# Side-chain requirements of a nanobody interface with a Nif11 domain

## The starting design

The starting design is a 118-residue nanobody that sits against the helices of a Nif11 domain-containing protein from Cyanobacteriota, mainly through CDR1 and CDR3. All structures here are predicted, and the binding outcomes are computed from them rather than measured.

Target sequence: MSQSTLTISGLEDFMQLVLEDQVLQDKLQACPDEESLVSCVVQLGQEKGYRFTDEEVREKLAQIREEHEFTYPLSDVPPQILYFY

Starting nanobody sequence: QVQLVESGGGLVQAGGSLRLSCAASGSTFRILGVGWYRQAPGKERELVAAIRISSGSTYYADSVKGRFTISRDNAKNTVYLQMNSLKPEDTAVYYCAASLLLRRGNYWGQGTQVTVSS

Here is the predicted structure of the unmutated complex.
């Protein structure tokens, strides 16, 4: 929707930051349900200088759940990009 | 938090069957996929089978294809591993593990022993 005059990295950049930051992961792990998780992601993103909406987060989480193909099994690889074979 | 509890292990004769269960509780909305791993004494842990929760897509290691079937019951938040035509080489501790939304790495259960006698 509206944007400030500043250029701010988007949701995908923030999601990558989350996967590299255990503190962020722990905070998100405390969210009791998906609606709370969406709100937490927006809030933590703002604290880190990102701008994105609740709707963008919901769409991204739905995309993660539908999964994309990878070549590695469940381990050592971030869950959002795992590929079963 | 997510908790995973394995059950269904035990002693069985070669050629027999067992069904393992991995019951999840807590923030189960975060679970993207569940895998069964096994570790025999002196060996590295290996992925045996996995299932993606939303799509139901499955994976099987070559050593178990045609003998093991992974399935899910979303209403019970439980994933099953049906193990048929068991061989002594299937003897191991079996672990379920979950990949979670917005978390690096797997969350692991405590494991259940499967022993296949010849």
């Amino acid at each position: 929707m509206s944007q400030s005059t500043l250029t701010i990295s988007g949701l995908e950049d923030f999601m990558q930051l989350v996967l590299e930051d255990q503190v962020l992961q722990d905070k998100l792990q405390a969210c009791p349900d998906e609606e709370s998780l969406v709100s937490c992601v927006v809030q933590l993103g703002q604290e880190k200088g990102y701008r994105f909406t609740d709707e963008e987060v919901r769409e991204k989480l739905a995309q993660i759940r539908e999964e994309h193909e990878f070549t590695y099994p469940l381990s050592d690889v971030p869950p959002q990009i795992l590929y079963f074979y | 938090q997510v908790q995973l509890v394995e059950s269904g292990g035990g002693l069985v004769q070669a050629g027999g069957s067992l069904r393992l269960s991995c019951a999840a509780s807590g923030s189960t909305f975060r679970i993207l996929g569940v895998g069964w791993y096994r570790q025999a004494p002196g060996k590295e842990r290996e992925l045996v089978a996995a299932i993606r929760i939303s799509s139901g897509s499955t994976y099987y290691a070559d050593s178990v294809k045609g003998r093991f079937t992974i399935s899910r019951d979303n209403a019970k938040n439980t994933v099953y591993l049906q193990m048929n035509s068991l061989k002594p080489e299937d003897t191991a501790v079996y672990y379920c593990a979950a990949s979670l939304l917005l978390r690096r790495g797997n969350y692991w259960g405590q494991g259940t022993q499967v022993t296949v006698s010849s």

Numbering is sequential along each chain and follows no antibody scheme. Substitutions always refer to the binder.

In CDR3, L101 rests against target L37, L61 and I64, and L102 against target M15, L37 and L61. In CDR1, F29 covers target P32, D33, E34 and L37, while L32 meets target I64 and R65. Hydrogen bonds to target Q25, Q29 and R65 surround these contacts. Each variant is built on, and compared with, the best design so far, called the current lead.

## The loops facing the target's helices

What S27N+L102A+R104Q does to predicted binding is weaken it greatly. The variant cannot be placed reliably on the target, so its contacts are unknown. Alanine is probably too short to fill the hydrophobic site of L102, though the other substitutions may contribute.

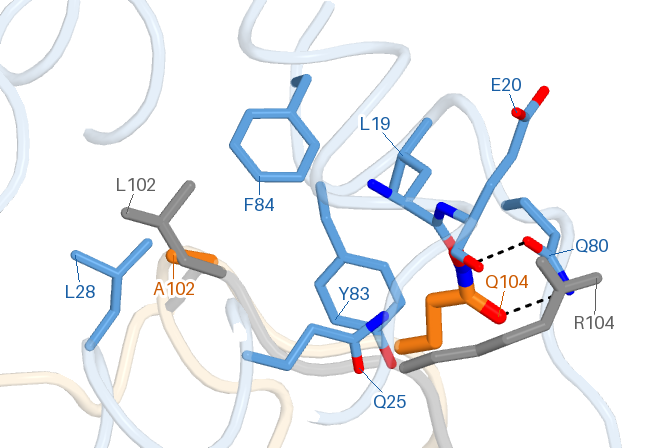
L102A and R104Q near target L19, Q25 and L28, with old side chains in gray, new ones in orange and target residues in blue. Throughout, dashed lines are the polar contacts of just the one model drawn; the text follows the consensus of the predictions, so the two can differ.

Per the model, binding after R30S+V34M+S54D moves neither up nor down, and the lead stands. S30 keeps only a trace of the arginine's contact with target Q29, M34 grazes target F70, and D54 stays against target R65 but loses the hydrogen bond to its backbone. In the shifted pose, binder Y37 bonds to the backbone of target T71, which may offset these losses.

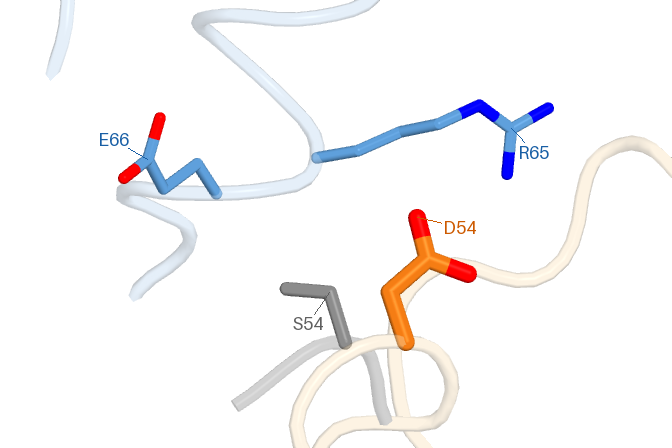
S54D beside target R65 and E66.

The L101Y variant is predicted to be a far worse binder than the current lead. Tyrosine hydrogen-bonds to target R65 and the backbone of target L61, but leaves target L37. The pose shifts, and binder L102 loses both L37 and L61 of the target. New polar bonds apparently cannot repay the disrupted hydrophobic packing.

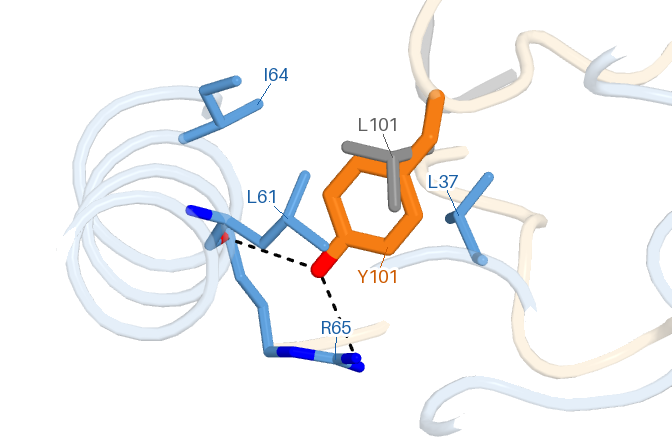
L101Y among target L37, L61, I64 and R65.

On this prediction, R30L+V34M+L101D would make binding much weaker. L30 still meets target Q29, and M34 has no stable partner. D101 forms a salt bridge with target R65 but gives up the leucine's hydrophobic contacts, making a charge at this nonpolar site the likeliest cause.

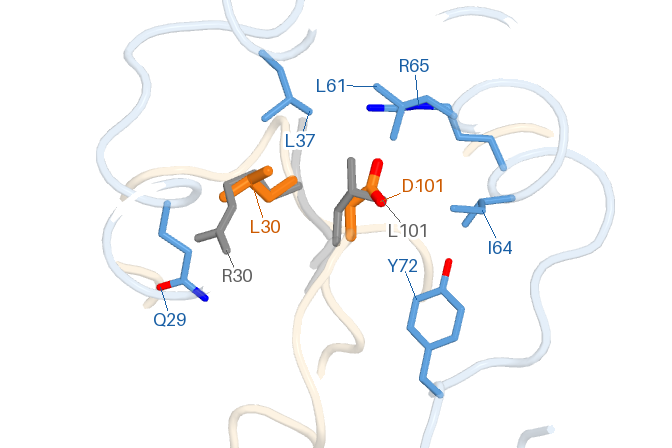
L101D and R30L with target Q29, L37, L61, I64 and R65.

## Positions at the edge of the interface

What I31Y+R52N+S99F does to modelled binding is weaken it sharply. Originally, I31 brushes target R65, R52 brushes target E67 and H68, and S99 has no lasting contact. The variant has no dependable pose, and these sparse contacts do not explain the loss.

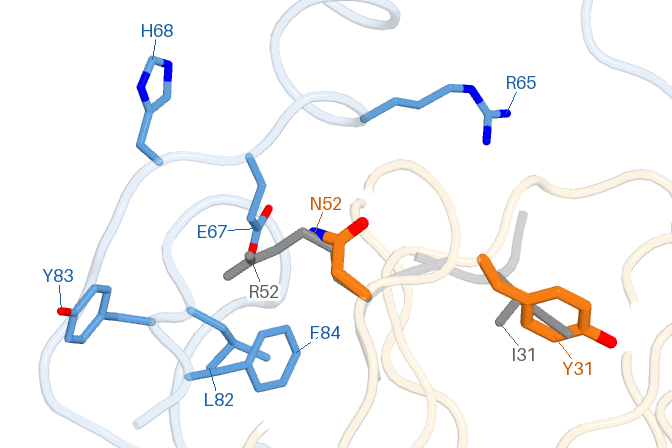
R52N and I31Y, laid onto the earlier design's pose, near target R65, E67 and H68.

Per the model, binding after I31V+Y59S stays about level, so the lead is unchanged. Neither new residue holds the target, and the old ones hardly did. Both positions seem to tolerate smaller side chains in this design.

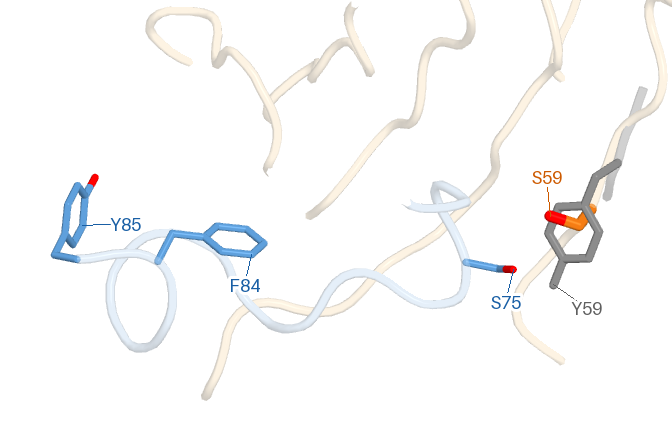
Y59S with target S75, F84 and Y85.

The G33A+S99D+L100T variant is a worse predicted binder than the current lead. None of the original residues has a steady contact. Now D99 hydrogen-bonds to target H68, A33 lightly touches it, and T100 stays free. However, the pose moves and binder L102 leaves target L61, which may outweigh the added bond.

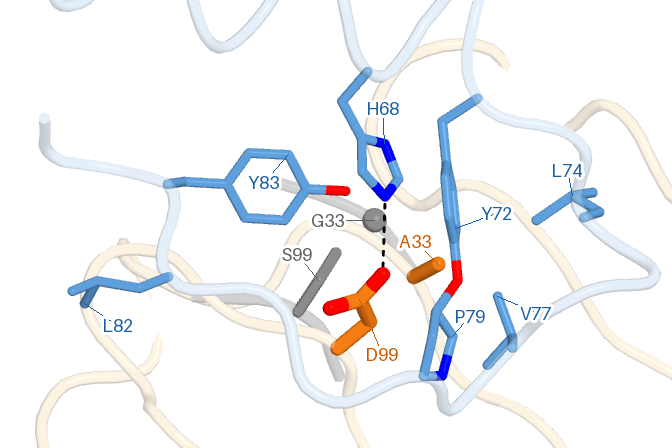
S99D and G33A near target H68, Y72 and L74.

## CDR3 and its surroundings

On this prediction, G105E would make binding stronger, and the variant becomes the current lead. Neither glycine nor glutamate contacts the target steadily. The pose adjusts so that binder R103 and R30 bond to the backbones of target Q25 and L28, respectively. The benefit is presumably indirect, perhaps because replacing a flexible glycine restricts the loop's shape.

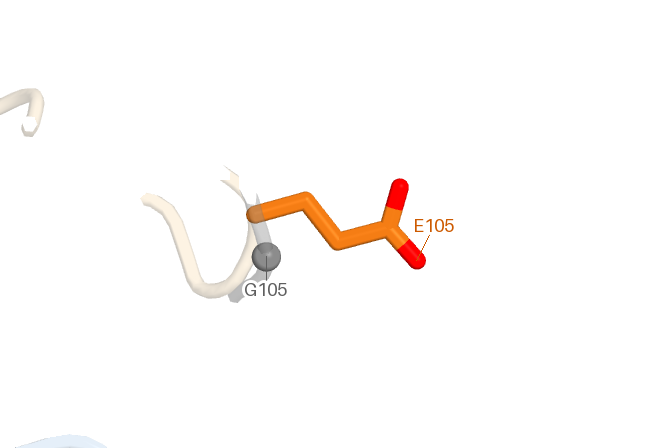
G105E, with no target residue close enough to be drawn.

What R30S+S99K+L100V does to predicted binding is strengthen it, and all three are carried forward. S30 gives up the arginine's hydrogen bonds around target Q29, while binder Q1, Y107 and the L101 backbone gain bonds to that residue. V100 just reaches it too. K99 replaces the serine's bond to target H68, present in the previous lead, with packing against target H68 and L74, which suits lysine's long aliphatic stem. The credit cannot be divided among the three.

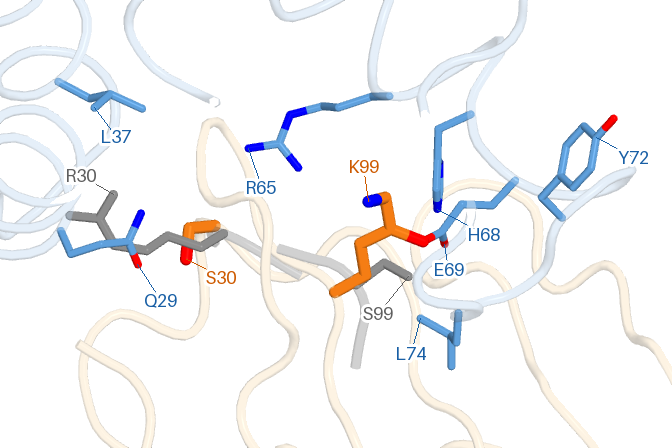
S99K and R30S with target Q29, R65, H68 and L74.

Per the model, binding after L101Y, now made on this lead, moves downward. Tyrosine keeps the contacts with target L37 and I64 and again bonds to target L61 and R65. Yet binder L102 loses target L37, and binder F29 loses its backbone bond to target R65. The ring seems to make its contacts at its neighbors' expense.

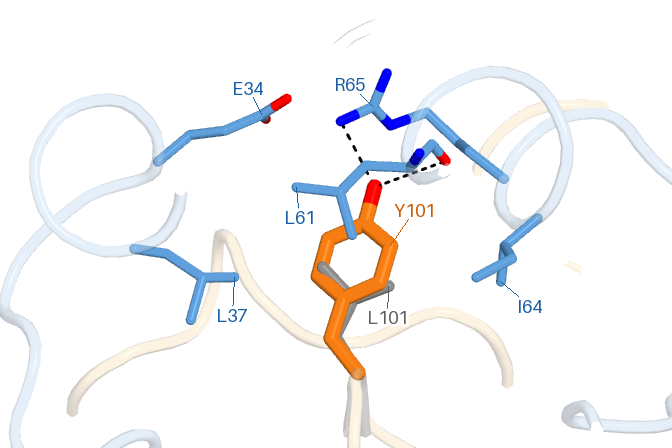
L101Y with target E34, L37, L61, I64 and R65.

The L101F+L102I+Y107N variant is expected to bind far worse than the current lead. No reliable pose emerges. Both leucines change shape, and the tyrosine that bonded to target Q29 is gone, so hydrophobicity alone is apparently not enough to preserve this interface.

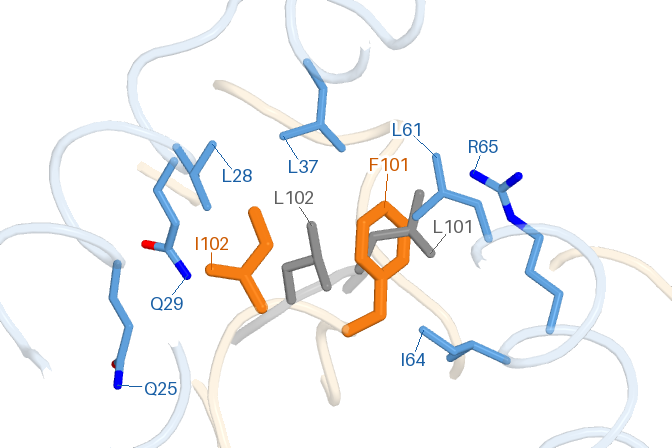
L102I and L101F near target Q29, L37, L61 and I64.

## CDR1 and CDR3 side chains

On this prediction, G33S+V34M would make binding stronger, and the pair enters the lead. Neither old residue held the target. S33 now hydrogen-bonds to target H68 and the backbone of target P73, while M34 skims target L74. The pose shifts, bringing binder L47, A50 and R52 against target Y72, P73 and E69, respectively, although binder L32 leaves target I64. The small hydroxyl side chain is a plausible source of the gain, but it is never tested alone.

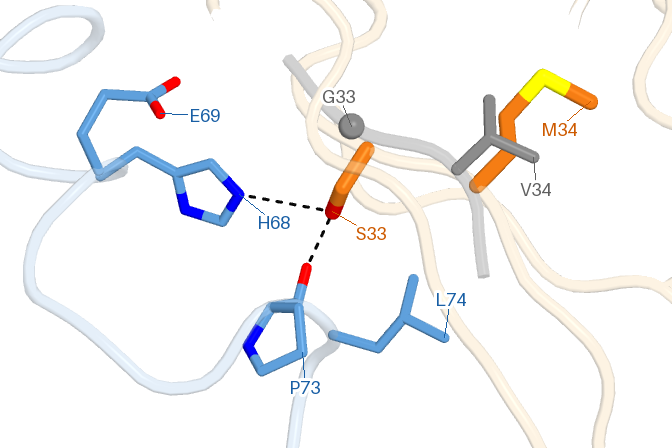
G33S and V34M with target H68, E69, P73 and L74.

What L101F+R104L does to computed binding is weaken it severely. L104 keeps the backbone bond to target Q25 but not the one to target S75. F101 adds contact with target L61 while binder L102 loses it, again suggesting that a ring at 101 competes with its neighbor.

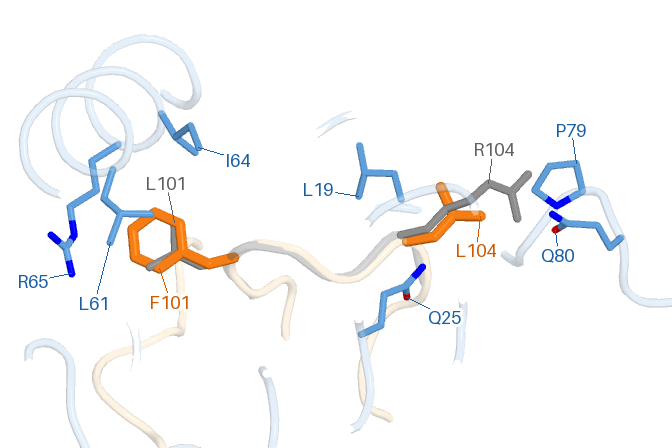
L101F and R104L with target Q25, L61, I64 and R65.

Per the model, binding after F29L+G35D+N106R moves steeply downward. Of the surface that phenylalanine covered, L29 retains only target D33. R106 loses the asparagine's hydrogen bonds to target S75, and D35, like the glycine before it, makes only a glancing contact. Either of the two losses could account for the decline.

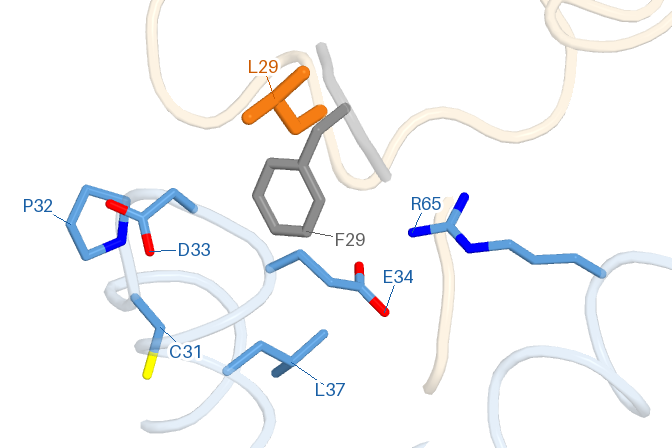
F29L with target P32, D33, E34 and L37.

The M34V+L102F+E105G variant is a worse predicted binder than the current lead. F102 keeps the leucine's partners and adds target V18, L28 and V41, whereas V34 and G105 lose their faint contacts. Binder S33, Y37 and L47 also lose interactions with the target's Y72–L74 stretch. Because two earlier substitutions are reversed here, the phenylalanine's own effect is unresolved.

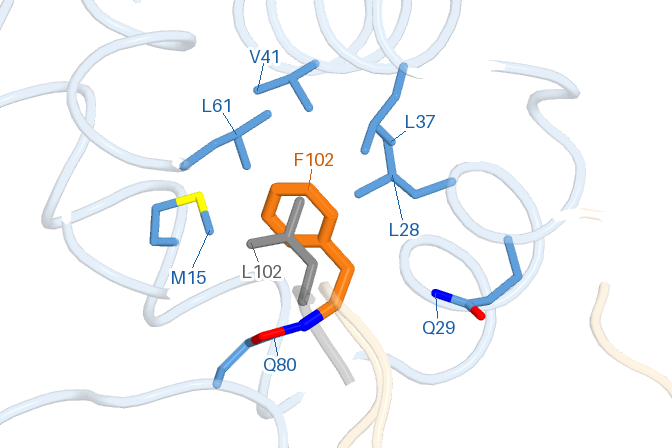
L102F among target M15, L28, L37, V41 and L61.

## Around target Q29 and its neighbors

On this prediction, S30E would make binding weaker. Serine lightly touches target R65, whereas glutamate brushes target L28, Q29 and C31 without bonding. Binder Q1 loses its packing against target Q29, and binder K99 and R104 lose bonds to target S75. An acid may be unwelcome near these backbone carbonyls, though that does not explain the distant losses.

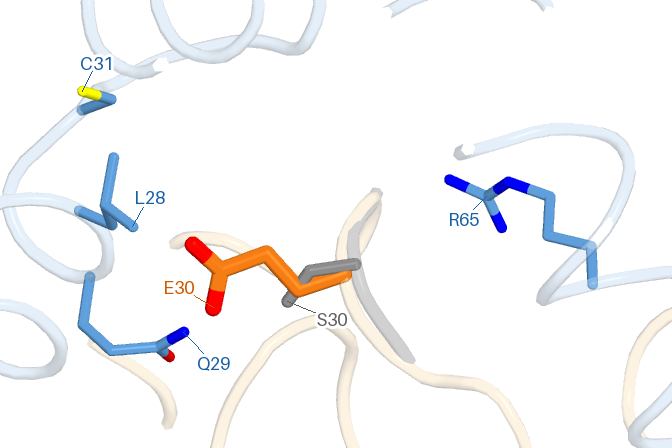
S30E with target L28, Q29, C31 and R65.

What V100H+L101S+N106L does to predicted binding is weaken it greatly. H100 lies more fully against target Q29, but S101 scarcely reaches target I64, and L106 trades the bonds to target S75 for contact with target L74. Serine is probably too small for its site, and leucine's side chain cannot hydrogen-bond as asparagine does.

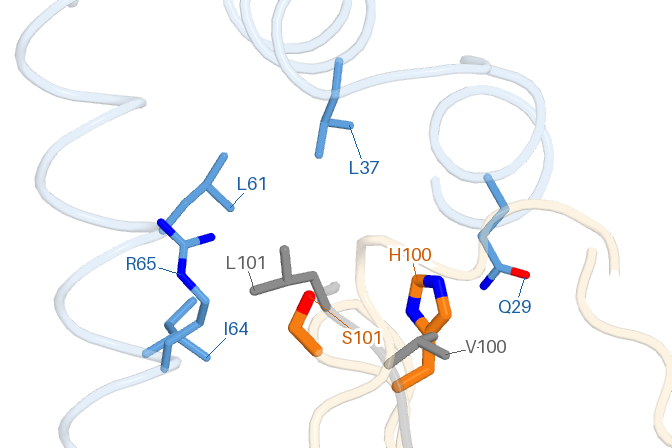
L101S and V100H with target Q29, I64 and R65.

Per the model, binding after F29E+S54N+N106M moves far downward. E29 bonds to the backbone of target E34 but abandons target P32 and L37, and it puts a negative charge beside the target's acidic D33 and E34. N54 remains peripheral, like the serine, while M106 meets target L74 in place of S75. Positions 29 and 106 again change together, so their costs cannot be separated.

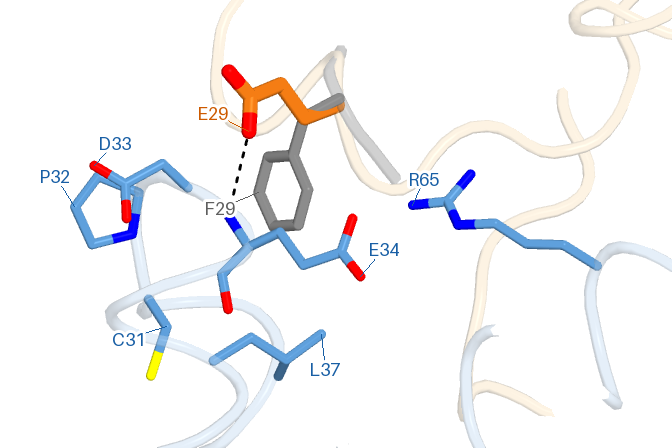
F29E with target P32, D33, E34 and L37.

## The overall best design

The best design carries R30S+G33S+V34M+S99K+L100V+G105E. It is predicted to bind far better than the start, with a confidently modelled interface.

Final nanobody sequence: QVQLVESGGGLVQAGGSLRLSCAASGSTFSILSMGWYRQAPGKERELVAAIRISSGSTYYADSVKGRFTISRDNAKNTVYLQMNSLKPEDTAVYYCAAKVLLRRENYWGQGTQVTVSS

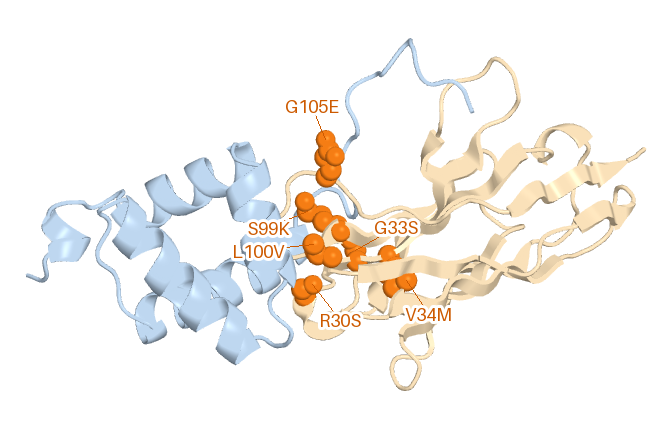
The final complex, with the target in pale blue, the binder in pale orange and side chains that differ from the start as orange spheres.

## What the target wants from a binder

The predictions favor a hydrophobic core, with binder L102 against target M15, L37 and L61, L101 against target I64 and R65, and aromatic F29 across target P32, D33, E34 and L37. The evidence is firmest for leucine at 101, where every variant with an aromatic, acidic or small polar replacement fares worse. Positions 29 and 102 change only in combinations, none of them favorable.

Around this core, the predictions favor hydrogen bonds to target Q29 from binder Q1, Y107 and the L101 backbone, together with a hold on the target's H68–S75 segment. That hold uses a small hydroxyl at binder position 33, a long lysine at 99 and an asparagine amide at 106, supported by R52 and framework Y37 and L47. Glutamate is preferred to glycine at 105, apparently indirectly, and serine to glutamate at 30.

The changes to avoid, on these predictions, are rings or an acid at 101, loss of the ring at 29, and replacement of the bonds to target S75 with nonpolar contact. An added hydrogen bond or salt bridge seems a poor exchange whenever it loosens the packing of the two CDR3 leucines.